Target: peptidoglycan-binding domain-containing protein from Microvirga (possibly one domain of it): MRPQPSRATSQASPPVEAPEPPAVESLPLTKEDISNAQEALTRLGYGVLKADGVLGLGTRRAIEAFQQRRGLPVTGRLGADTLRAIRDNRASAQP
Starting design, a 63-residue minibinder: SSADERERRRLIRRVRRLIRRLPDPDKVRLYRRNLDKAIEEFRDIPVREAIDMLKTFERVVRQ

This is the structural model for those sequences.
């Protein structure tokens, strides 16, 4: 008797069961990374931001608007996925 | 300060001129709208902060 399909394993296949390498994308951003993102968001039309490397309120609002438009989680933070999307959009996306 | 206010006004005029000369009319509309919106907010922030925002925007427009 082998109940194999215990694979069925509950549908709650835990999405985190796969071992992940250390979350490199969670490393702290440099001031330069933030400044470059602020300029990119300004170029993409998400506001007029100062590129001072500081995540102030205006920058957070621009990040949220970008995330909402791209279908990313709206966190107001420059996580790795958001930074990647900003960089990709700057290279190939519409304004 | 009065000098900072004059600097801000000069920056706004310069950025508007740069935007108007851009070759892509969609960029002209986009940047003009974003500048006008930012100017509305300048009442609520220090003049030096507005100057820093305008300097960044000028750099973006010149590219």
């Amino acid at each position: 008797m082998r109940p194999q399909p215990s694979r069925a394993t509950s549908q709650a296949s835990p999405p985190v069961e796969a071992p992940e390498p250390p979350a490199v994308e969670s490393l702290p951003l440099t001031k330069e990374d933030i400044s470059n993102a602020q300029e990119a968001l300004t170029r993409l039309g998400y506001g007029v931001l100062k590129a001072d490397g500081v995540l102030g309120l205006g920058t957070r609002r621009a990040i949220e608007a970008f995330q909402q438009r791209r279908g990313l989680p709206v966190t107001g933070r420059l996580g790795a996925d958001t930074l990647r999307a900003i960089r990709d959009n700057r290279a190939s996306a519409q304004p | 300060s009065s000098a900072d206010e004059r600097e801000r006004r000069r920056l706004i005029r310069r950025v508007r001129r740069l935007i108007r000369r851009l070759p892509d009319p969609d960029k002209v509309r986009l940047y003009r709208r974003n500048l006008d919106k930012a100017i509305e907010e300048f009442r609520d922030i220090p003049v030096r902060e507005a100057i820093d925002m305008l300097k960044t925007f000028e750099r973006v427009v010149r590219q």

The outcomes below rest on computed interface predictions, not on measured affinities, and the structures are modelled too.

## Variant 1: positions 53 and 57

The parent sequence is the starting design. On binder helix 3, methionine 53 to leucine is combined with phenylalanine 57 to leucine. How does the pair affect affinity?

Prediction: the pair is expected to reduce affinity strongly, so the parent sequence stays. In the parent, Met53 lies against the target's Val48 and Lys50, and Phe57 against Thr42 and Val48. For the variant, the model settles on no reliable bound arrangement. The old contacts alone do not explain so large a loss, nor do they show which edit causes it.

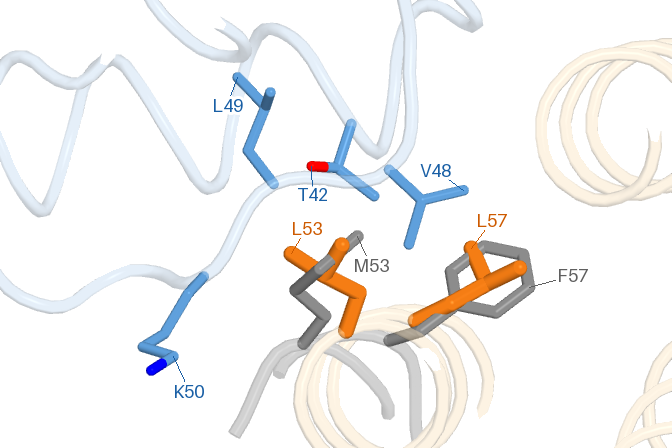
Methionine 53 to leucine and phenylalanine 57 to leucine, with the old side chains in gray, the new ones in orange, and target residues Thr42, Val48, Leu49 and Lys50 in blue. Dashes in these pictures mark polar contacts in a single prediction; the description keeps to bonds found in a majority of the models.

## Variant 2: positions 27 and 30

On binder helix 2, lysine 27 to arginine is combined with leucine 30 to methionine. Does affinity rise or fall?

Prediction: this variant is expected to enhance affinity, and both edits carry forward. Lys27 only grazes the target's Arg43, whereas Arg27 hydrogen-bonds to that residue's backbone. Leu30 touches Gly45, and Met30 covers Leu44 as well. The extra hydrogen bond and the wider nonpolar contact probably both help, but the pair does not separate them.

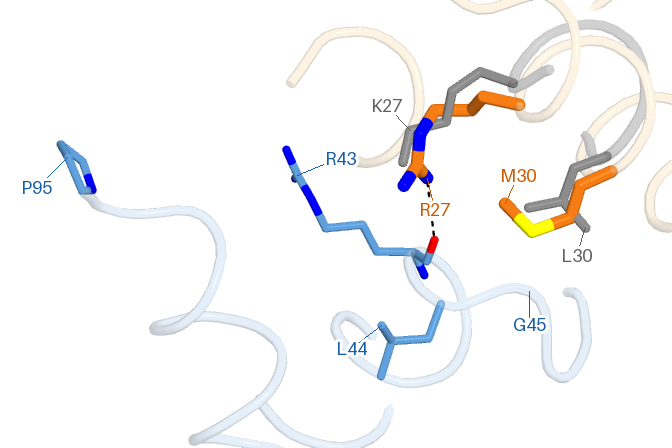
Leucine 30 to methionine and lysine 27 to arginine, near target residues Arg43, Leu44, Gly45 and Pro95.

## Variant 3: positions 49 and 52

The parent sequence now carries Arg27 and Met30. Two acidic residues on binder helix 3 change: glutamate 49 to aspartate and aspartate 52 to alanine. What should happen?

Prediction: affinity is expected to be enhanced, and both edits join the parent sequence. Glu49 has only a light contact with the target's Lys50, while Asp49 forms a salt bridge with it. Residue 52 rests against Lys50 both before and after. The new pairing of opposite charges is the likelier source of the gain, though the edits are not tested apart.

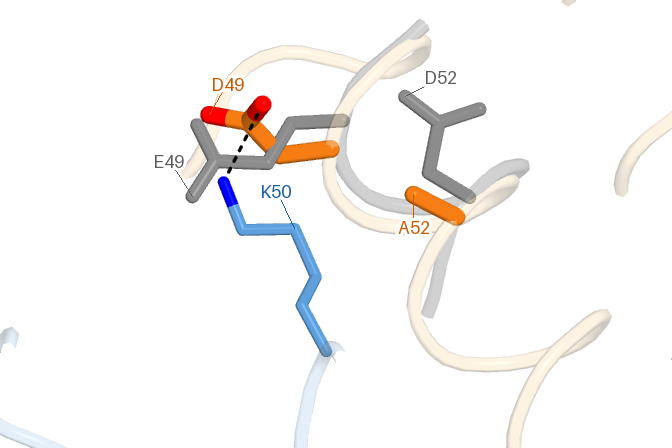
Glutamate 49 to aspartate and aspartate 52 to alanine, beside target residue Lys50.

## Variant 4: positions 35 and 56

Leucine 35 to isoleucine, on helix 2, is paired with threonine 56 to isoleucine, on helix 3. Is the more nonpolar pair an advantage?

Prediction: no, the variant is expected to reduce affinity strongly, and the parent sequence is kept. Thr56 sits against the target's Leu49 and Ala51 and hydrogen-bonds to the backbone of Ala51; Leu35 merely brushes Val48. With both edits, no dependable bound pose emerges. Isoleucine has no side-chain group to replace threonine's hydrogen bond, a plausible cause, although the change at Leu35 may contribute.

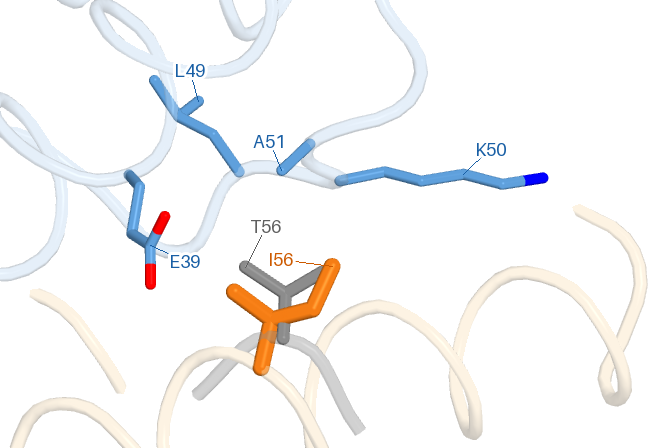
Threonine 56 to isoleucine, near target residues Glu39, Leu49, Lys50 and Ala51.

## Variant 5: position 60

A single edit on helix 3, valine 60 to tyrosine, puts a large aromatic side chain where a small nonpolar one was. Can the interface take it?

Prediction: the edit is expected to reduce affinity strongly, so Val60 remains. In the parent sequence it nestles against the target's Glu39, Thr42 and Arg43. With Tyr60 the model commits to no bound arrangement. Tyrosine's greater bulk probably does not suit this site, and here no second edit shares the blame.

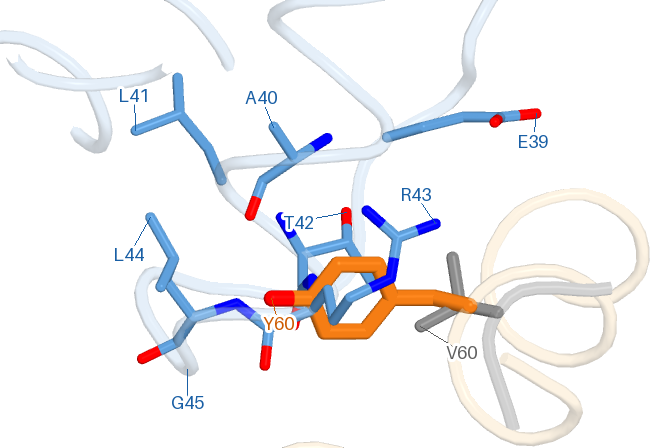
Valine 60 to tyrosine, with the variant laid onto the earlier design's pose, near target residues Glu39 to Gly45.

## Variant 6: positions 38 and 53

Alanine 38 to serine, on helix 2, comes with methionine 53 to glycine, on helix 3. One edit adds a hydroxyl; the other removes a side chain. What is the net effect?

Prediction: a strong reduction in affinity is expected, and the parent sequence stands. Ser38 keeps Ala38's contact with the target's Val48 and adds a hydrogen bond to its backbone. Gly53, however, retains only faint contact where Met53 covered Val48 and Lys50. Elsewhere, Arg27 and Thr56 lose their hydrogen bonds to the target backbone, and Asn34 shifts its own from Gly45 to Gly47. The lost side chain may well outweigh the added bond, but the edits are not separated.

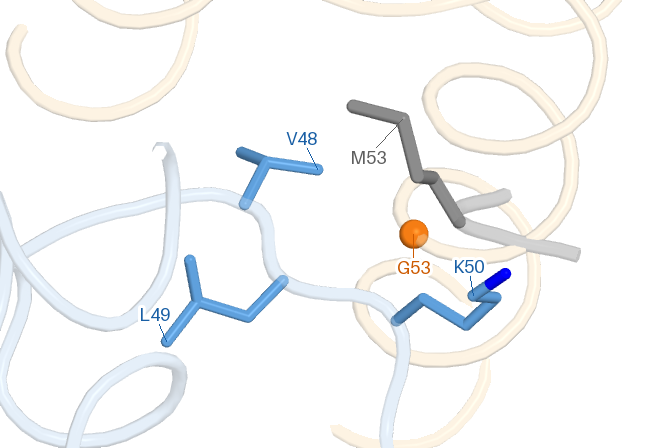
Methionine 53 to glycine, near target residues Val48, Leu49 and Lys50.

## Variant 7: positions 30 and 49

Methionine 30 to leucine, on helix 2, is joined by aspartate 49 to asparagine, on helix 3. How much do these small changes matter?

Prediction: the variant is expected to reduce affinity, though not as severely as some others, and the parent sequence is retained. Leu30 keeps its contact with the target's Gly45 but loses Leu44. Asn49 still hydrogen-bonds to Lys50, yet being uncharged it cannot keep Asp49's salt bridge. Either loss could account for the result.

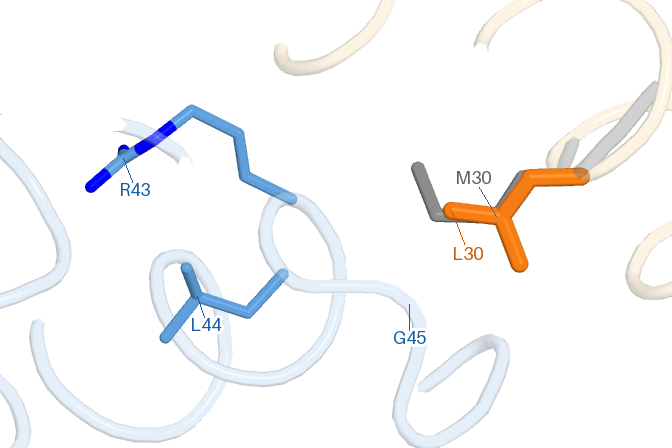
Methionine 30 to leucine, near target residues Arg43, Leu44 and Gly45.

## Variant 8: position 31

On helix 2, tyrosine 31 to phenylalanine removes one hydroxyl and keeps the aromatic ring. Is the ring enough?

Prediction: it is not; this edit alone is expected to reduce affinity strongly, and Tyr31 stays. Both side chains lie against the target's Arg43, but only tyrosine hydrogen-bonds to that residue's backbone. Since the ring contact survives, the missing hydrogen bond is the likely cause.

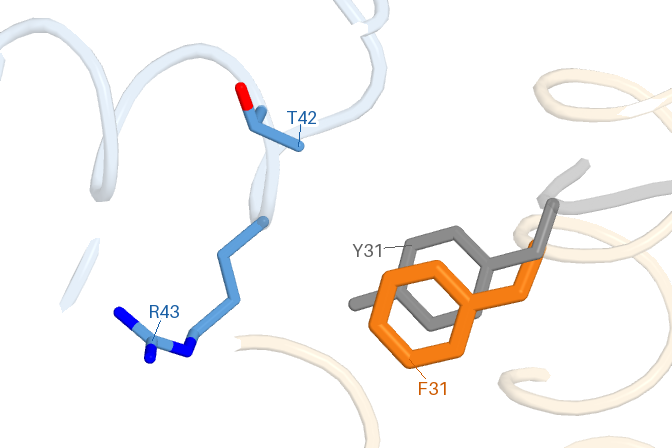
Tyrosine 31 to phenylalanine, near target residues Thr42 and Arg43.

## Variant 9: positions 34 and 57

Asparagine 34 to alanine, on helix 2, is made together with phenylalanine 57 to arginine, on helix 3. What follows from losing a polar group at one site and gaining a charge at the other?

Prediction: affinity is expected to be strongly reduced, leaving the parent sequence unchanged. Asn34 touches the target's Gly45 and hydrogen-bonds to its backbone, which alanine's side chain cannot do. Phe57 covers Thr42 and Val48, where a charged arginine is a poor substitute for a nonpolar ring. The model finds no convincing pose, and either edit could be responsible.

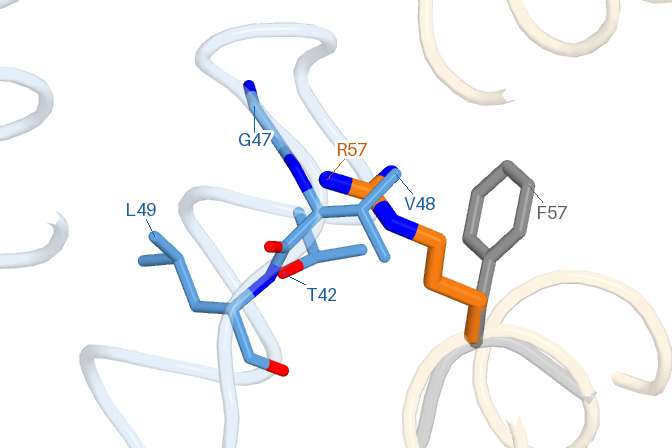
Phenylalanine 57 to arginine, with the variant laid onto the earlier design's pose, near target residues Thr42, Gly47, Val48 and Leu49.

## Variant 10: positions 27 and 59

Two arginines are replaced: arginine 27 to glutamine, on helix 2, and arginine 59 to tyrosine, on helix 3. Are their charges needed?

Prediction: the pair is expected to reduce affinity strongly, and both arginines are kept. Arg27 hydrogen-bonds to the backbone of the target's Arg43, while Arg59 forms a salt bridge with Glu39. The variant yields no trustworthy bound pose. Tyr59 has no positive charge to offer Glu39, which probably hurts, but the share due to Gln27 is unknown.

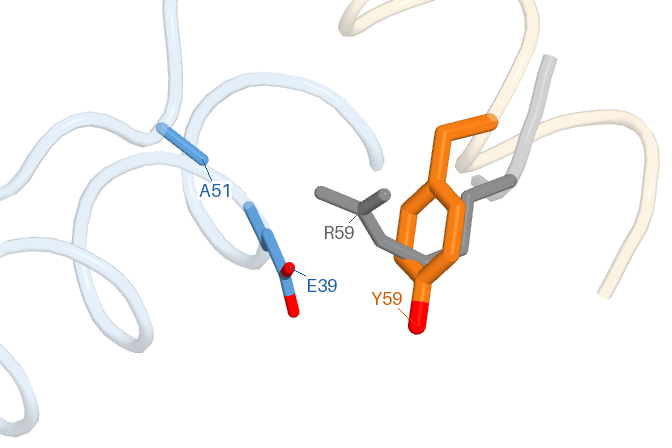
Arginine 59 to tyrosine, near target residues Glu39 and Ala51.

## Variant 11: positions 38 and 57

Alanine 38 to glycine, on helix 2, and phenylalanine 57 to glycine, on helix 3, both trim side chains away. Does the interface tolerate the trimming?

Prediction: this variant is expected to reduce affinity strongly, so the parent sequence holds. Ala38 rests on the target's Val48, and Phe57 covers Val48 and Thr42. With two glycines, the model no longer places the binder with confidence. Lost nonpolar contact around Val48 is a reasonable explanation, shared between the two edits.

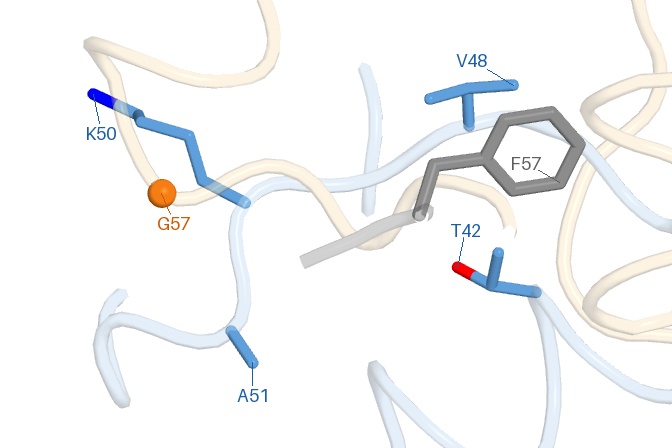
Phenylalanine 57 to glycine, with the variant laid onto the earlier design's pose, near target residues Thr42, Val48, Lys50 and Ala51.

## Variant 12: positions 49 and 53

On helix 3, aspartate 49 to glutamate keeps the charge, while methionine 53 to alanine shortens a side chain. Which way does affinity move?

Prediction: downward; the variant is expected to reduce affinity, and the parent sequence remains. Glu49 preserves the salt bridge with the target's Lys50. Ala53 still touches Lys50 but gives up Met53's contact with Val48. That lost contact is the clearest change, although an effect from Glu49 cannot be excluded.

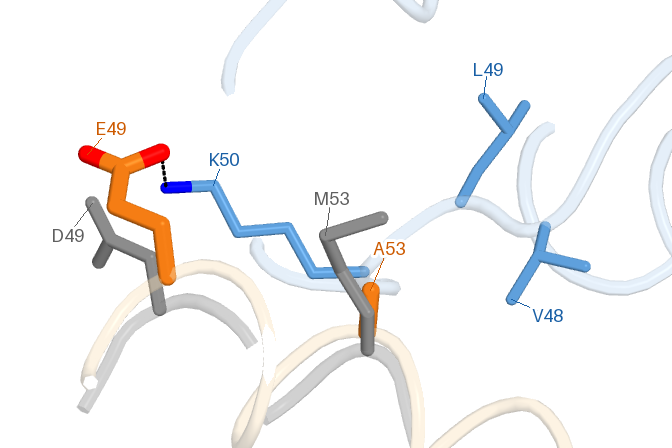
Methionine 53 to alanine and aspartate 49 to glutamate, near target residues Val48, Leu49 and Lys50.

## Variant 13: positions 31 and 35

Helix 2 receives tyrosine 31 to tryptophan and leucine 35 to methionine. Can a larger aromatic residue stand in for tyrosine?

Prediction: apparently not, as the pair is expected to reduce affinity strongly, and neither edit is adopted. Tyr31 both touches the target's Arg43 and hydrogen-bonds to its backbone; Leu35 makes only slight contact with Val48. No reliable pose appears for the variant. Tryptophan is bulkier and lacks tyrosine's hydroxyl, so position 31 is the likelier problem, but Met35 is not cleared.

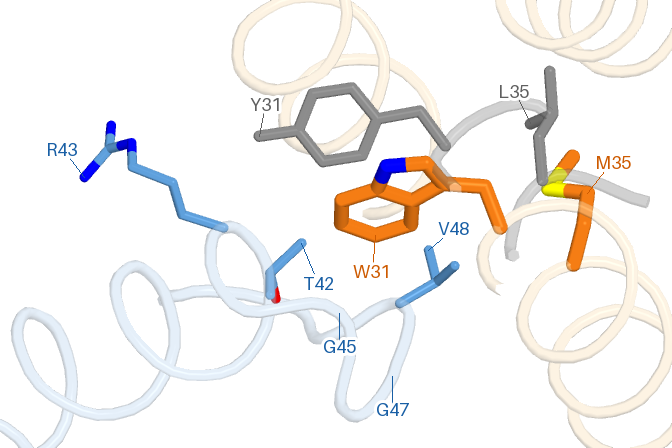
Tyrosine 31 to tryptophan and leucine 35 to methionine, near target residues Thr42, Arg43, Gly45, Gly47 and Val48.

## Variant 14: positions 31 and 49

Tyrosine 31 to histidine, on helix 2, is combined with aspartate 49 to serine, on helix 3. Do these smaller polar residues suffice?

Prediction: a strong reduction in affinity is expected, and the parent sequence persists. His31 scarcely reaches the target's Thr42 and Arg43, and Tyr31's hydrogen bond is gone. Ser49 hydrogen-bonds to Lys50 but, without a charge, loses the salt bridge. Arg27 also drops its hydrogen bond to the backbone of Arg43. These losses together fit the outcome without ranking the two edits.

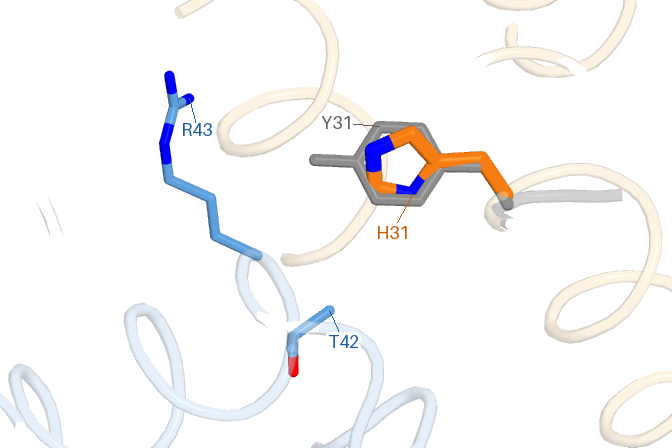
Tyrosine 31 to histidine, near target residues Thr42 and Arg43.

## Variant 15: position 57

Phenylalanine 57 to leucine returns, this time alone and in a parent sequence that carries Arg27, Met30, Asp49 and Ala52. What does it do by itself?

Prediction: here the edit is expected to enhance affinity, and Leu57 enters the parent sequence. Leu57 keeps the contact with the target's Val48 but gives up Thr42, which Thr56 now touches. Thr56 also gains a hydrogen bond to the backbone of Leu49 while losing its packing on Ala51, and Asp49 now lies against Lys50. A smaller nonpolar side chain may let its neighbors settle better. The earlier failure with Leu53 therefore cannot be pinned on Leu57, although the parent differed then.

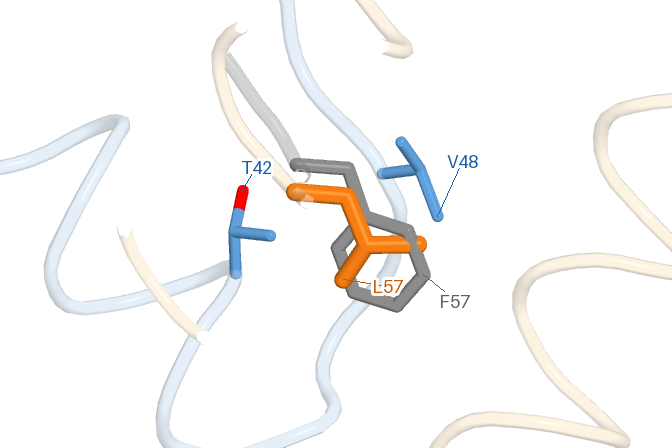
Phenylalanine 57 to leucine, near target residues Thr42 and Val48.

## Variant 16: positions 35 and 63

Leucine 35 to phenylalanine, on helix 2, accompanies glutamine 63 to tyrosine, in the loop at the binder's C-terminal end. Do two aromatic residues improve the fit?

Prediction: they are expected to reduce affinity, and the parent sequence is unchanged. Phe35 touches the target's Val48 as lightly as Leu35 did. Gln63 hydrogen-bonds to Glu39, whereas Tyr63 just skims Arg43. The lost hydrogen bond is the more visible change, so it is the likelier cause.

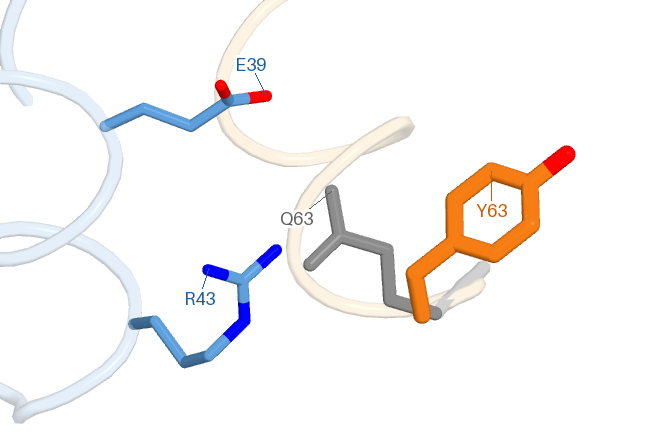
Glutamine 63 to tyrosine, near target residues Glu39 and Arg43.

## Variant 17: positions 59 and 60

Neighbors on helix 3 change together: arginine 59 to glycine and valine 60 to leucine. What becomes of this end of the interface?

Prediction: the variant is expected to reduce affinity strongly, so Arg59 and Val60 stay. Arg59 has a salt bridge with the target's Glu39, and Val60 touches Glu39, Thr42 and Arg43. The model offers no firm pose for the variant. Glycine has no side chain to pair with Glu39, a likely cause, while the effect of the larger Leu60 remains unseparated.

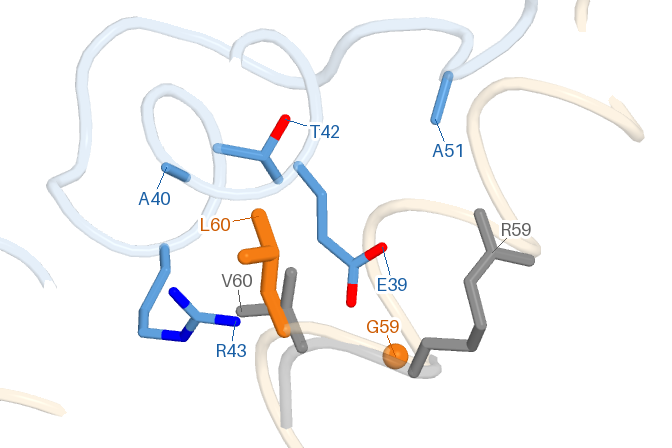
Valine 60 to leucine and arginine 59 to glycine, with the variant laid onto the earlier design's pose, near target residues Glu39, Ala40, Thr42, Arg43 and Ala51.

## Variant 18: positions 27 and 59

Arginine 27 to leucine, on helix 2, is tried with arginine 59 to glutamine, on helix 3. Can glutamine, polar but uncharged, replace Arg59?

Prediction: not in this pair, which is expected to reduce affinity strongly; the parent sequence is kept. In the current parent, Arg27 has only marginal contact with the target's Arg43, while Arg59 still holds its salt bridge with Glu39. The variant has no well-defined bound pose. Loss of the charge at position 59 is the likelier reason, with Leu27 a possible contributor.

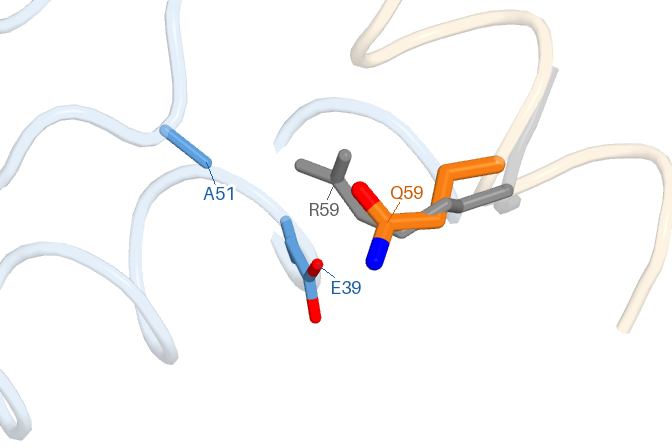
Arginine 59 to glutamine, near target residues Glu39 and Ala51.

## Variant 19: position 53

On helix 3, methionine 53 to serine swaps a long nonpolar side chain for a short polar one. How costly is it?

Prediction: the edit is expected to leave affinity about the same, and with no gain to carry forward, Met53 stays. Ser53 keeps contact with the target's Val48 but loses Lys50. Meanwhile Thr56 comes to rest on Glu39 and Leu57 on Thr42, which may compensate.

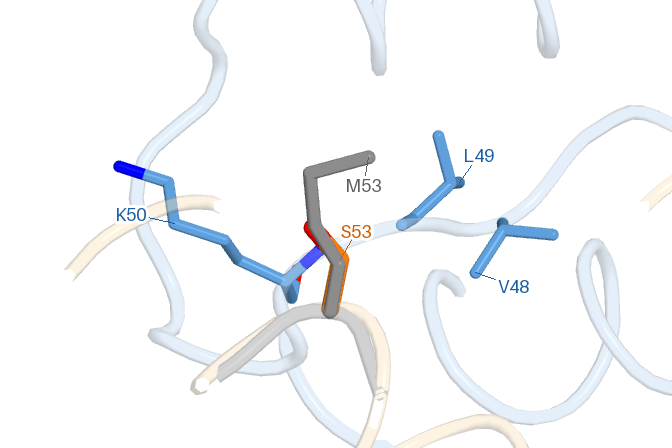
Methionine 53 to serine, near target residues Val48, Leu49 and Lys50.

## What this target wants

The best design is the last parent sequence, with Arg27, Met30, Asp49, Ala52 and Leu57. It is expected to enhance affinity strongly relative to the starting design: SSADERERRRLIRRVRRLIRRLPDPDRVRMYRRNLDKAIEEFRDIPVRDAIAMLKTLERVVRQ

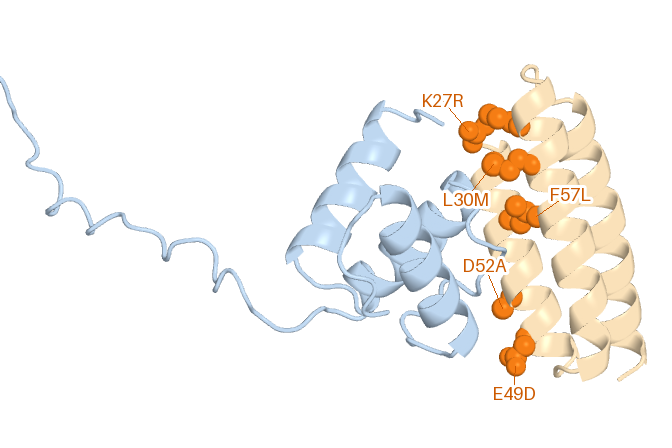
The whole final complex, with the target in pale blue, the binder in pale orange, and the side chains that differ from the start as orange spheres.

The predictions favor a binder that meets the target's exposed backbone with well-placed hydrogen bonds. Tyr31 is the clearest case: it needs both ring and hydroxyl, since phenylalanine alone fails and the pairs with tryptophan or histidine fail too. Asn34 and Thr56 appear to play similar roles at Gly45 and at Leu49 and Ala51, though each was changed only alongside another residue.

Charge should complement the target. An acid at position 49 suits Lys50, with aspartate the favored choice, and Arg59 suits Glu39; every pair that removes Arg59 is predicted to do much worse. Gln63 also seems useful near Glu39.

Around Val48, modest nonpolar side chains do well. Leucine is favored at position 57, while glycine or arginine there appears only in failing pairs. Ala38 is best left alone on present evidence. Position 53 is more forgiving: serine matches methionine, but the pairs containing leucine, glycine or alanine fall behind. Met30 is favored over leucine beside Leu44 and Gly45, again only from paired edits.

The predictions advise against tyrosine at position 60, where compact valine fits, and against giving up a hydrogen bond or salt bridge merely to add bulk or nonpolar surface.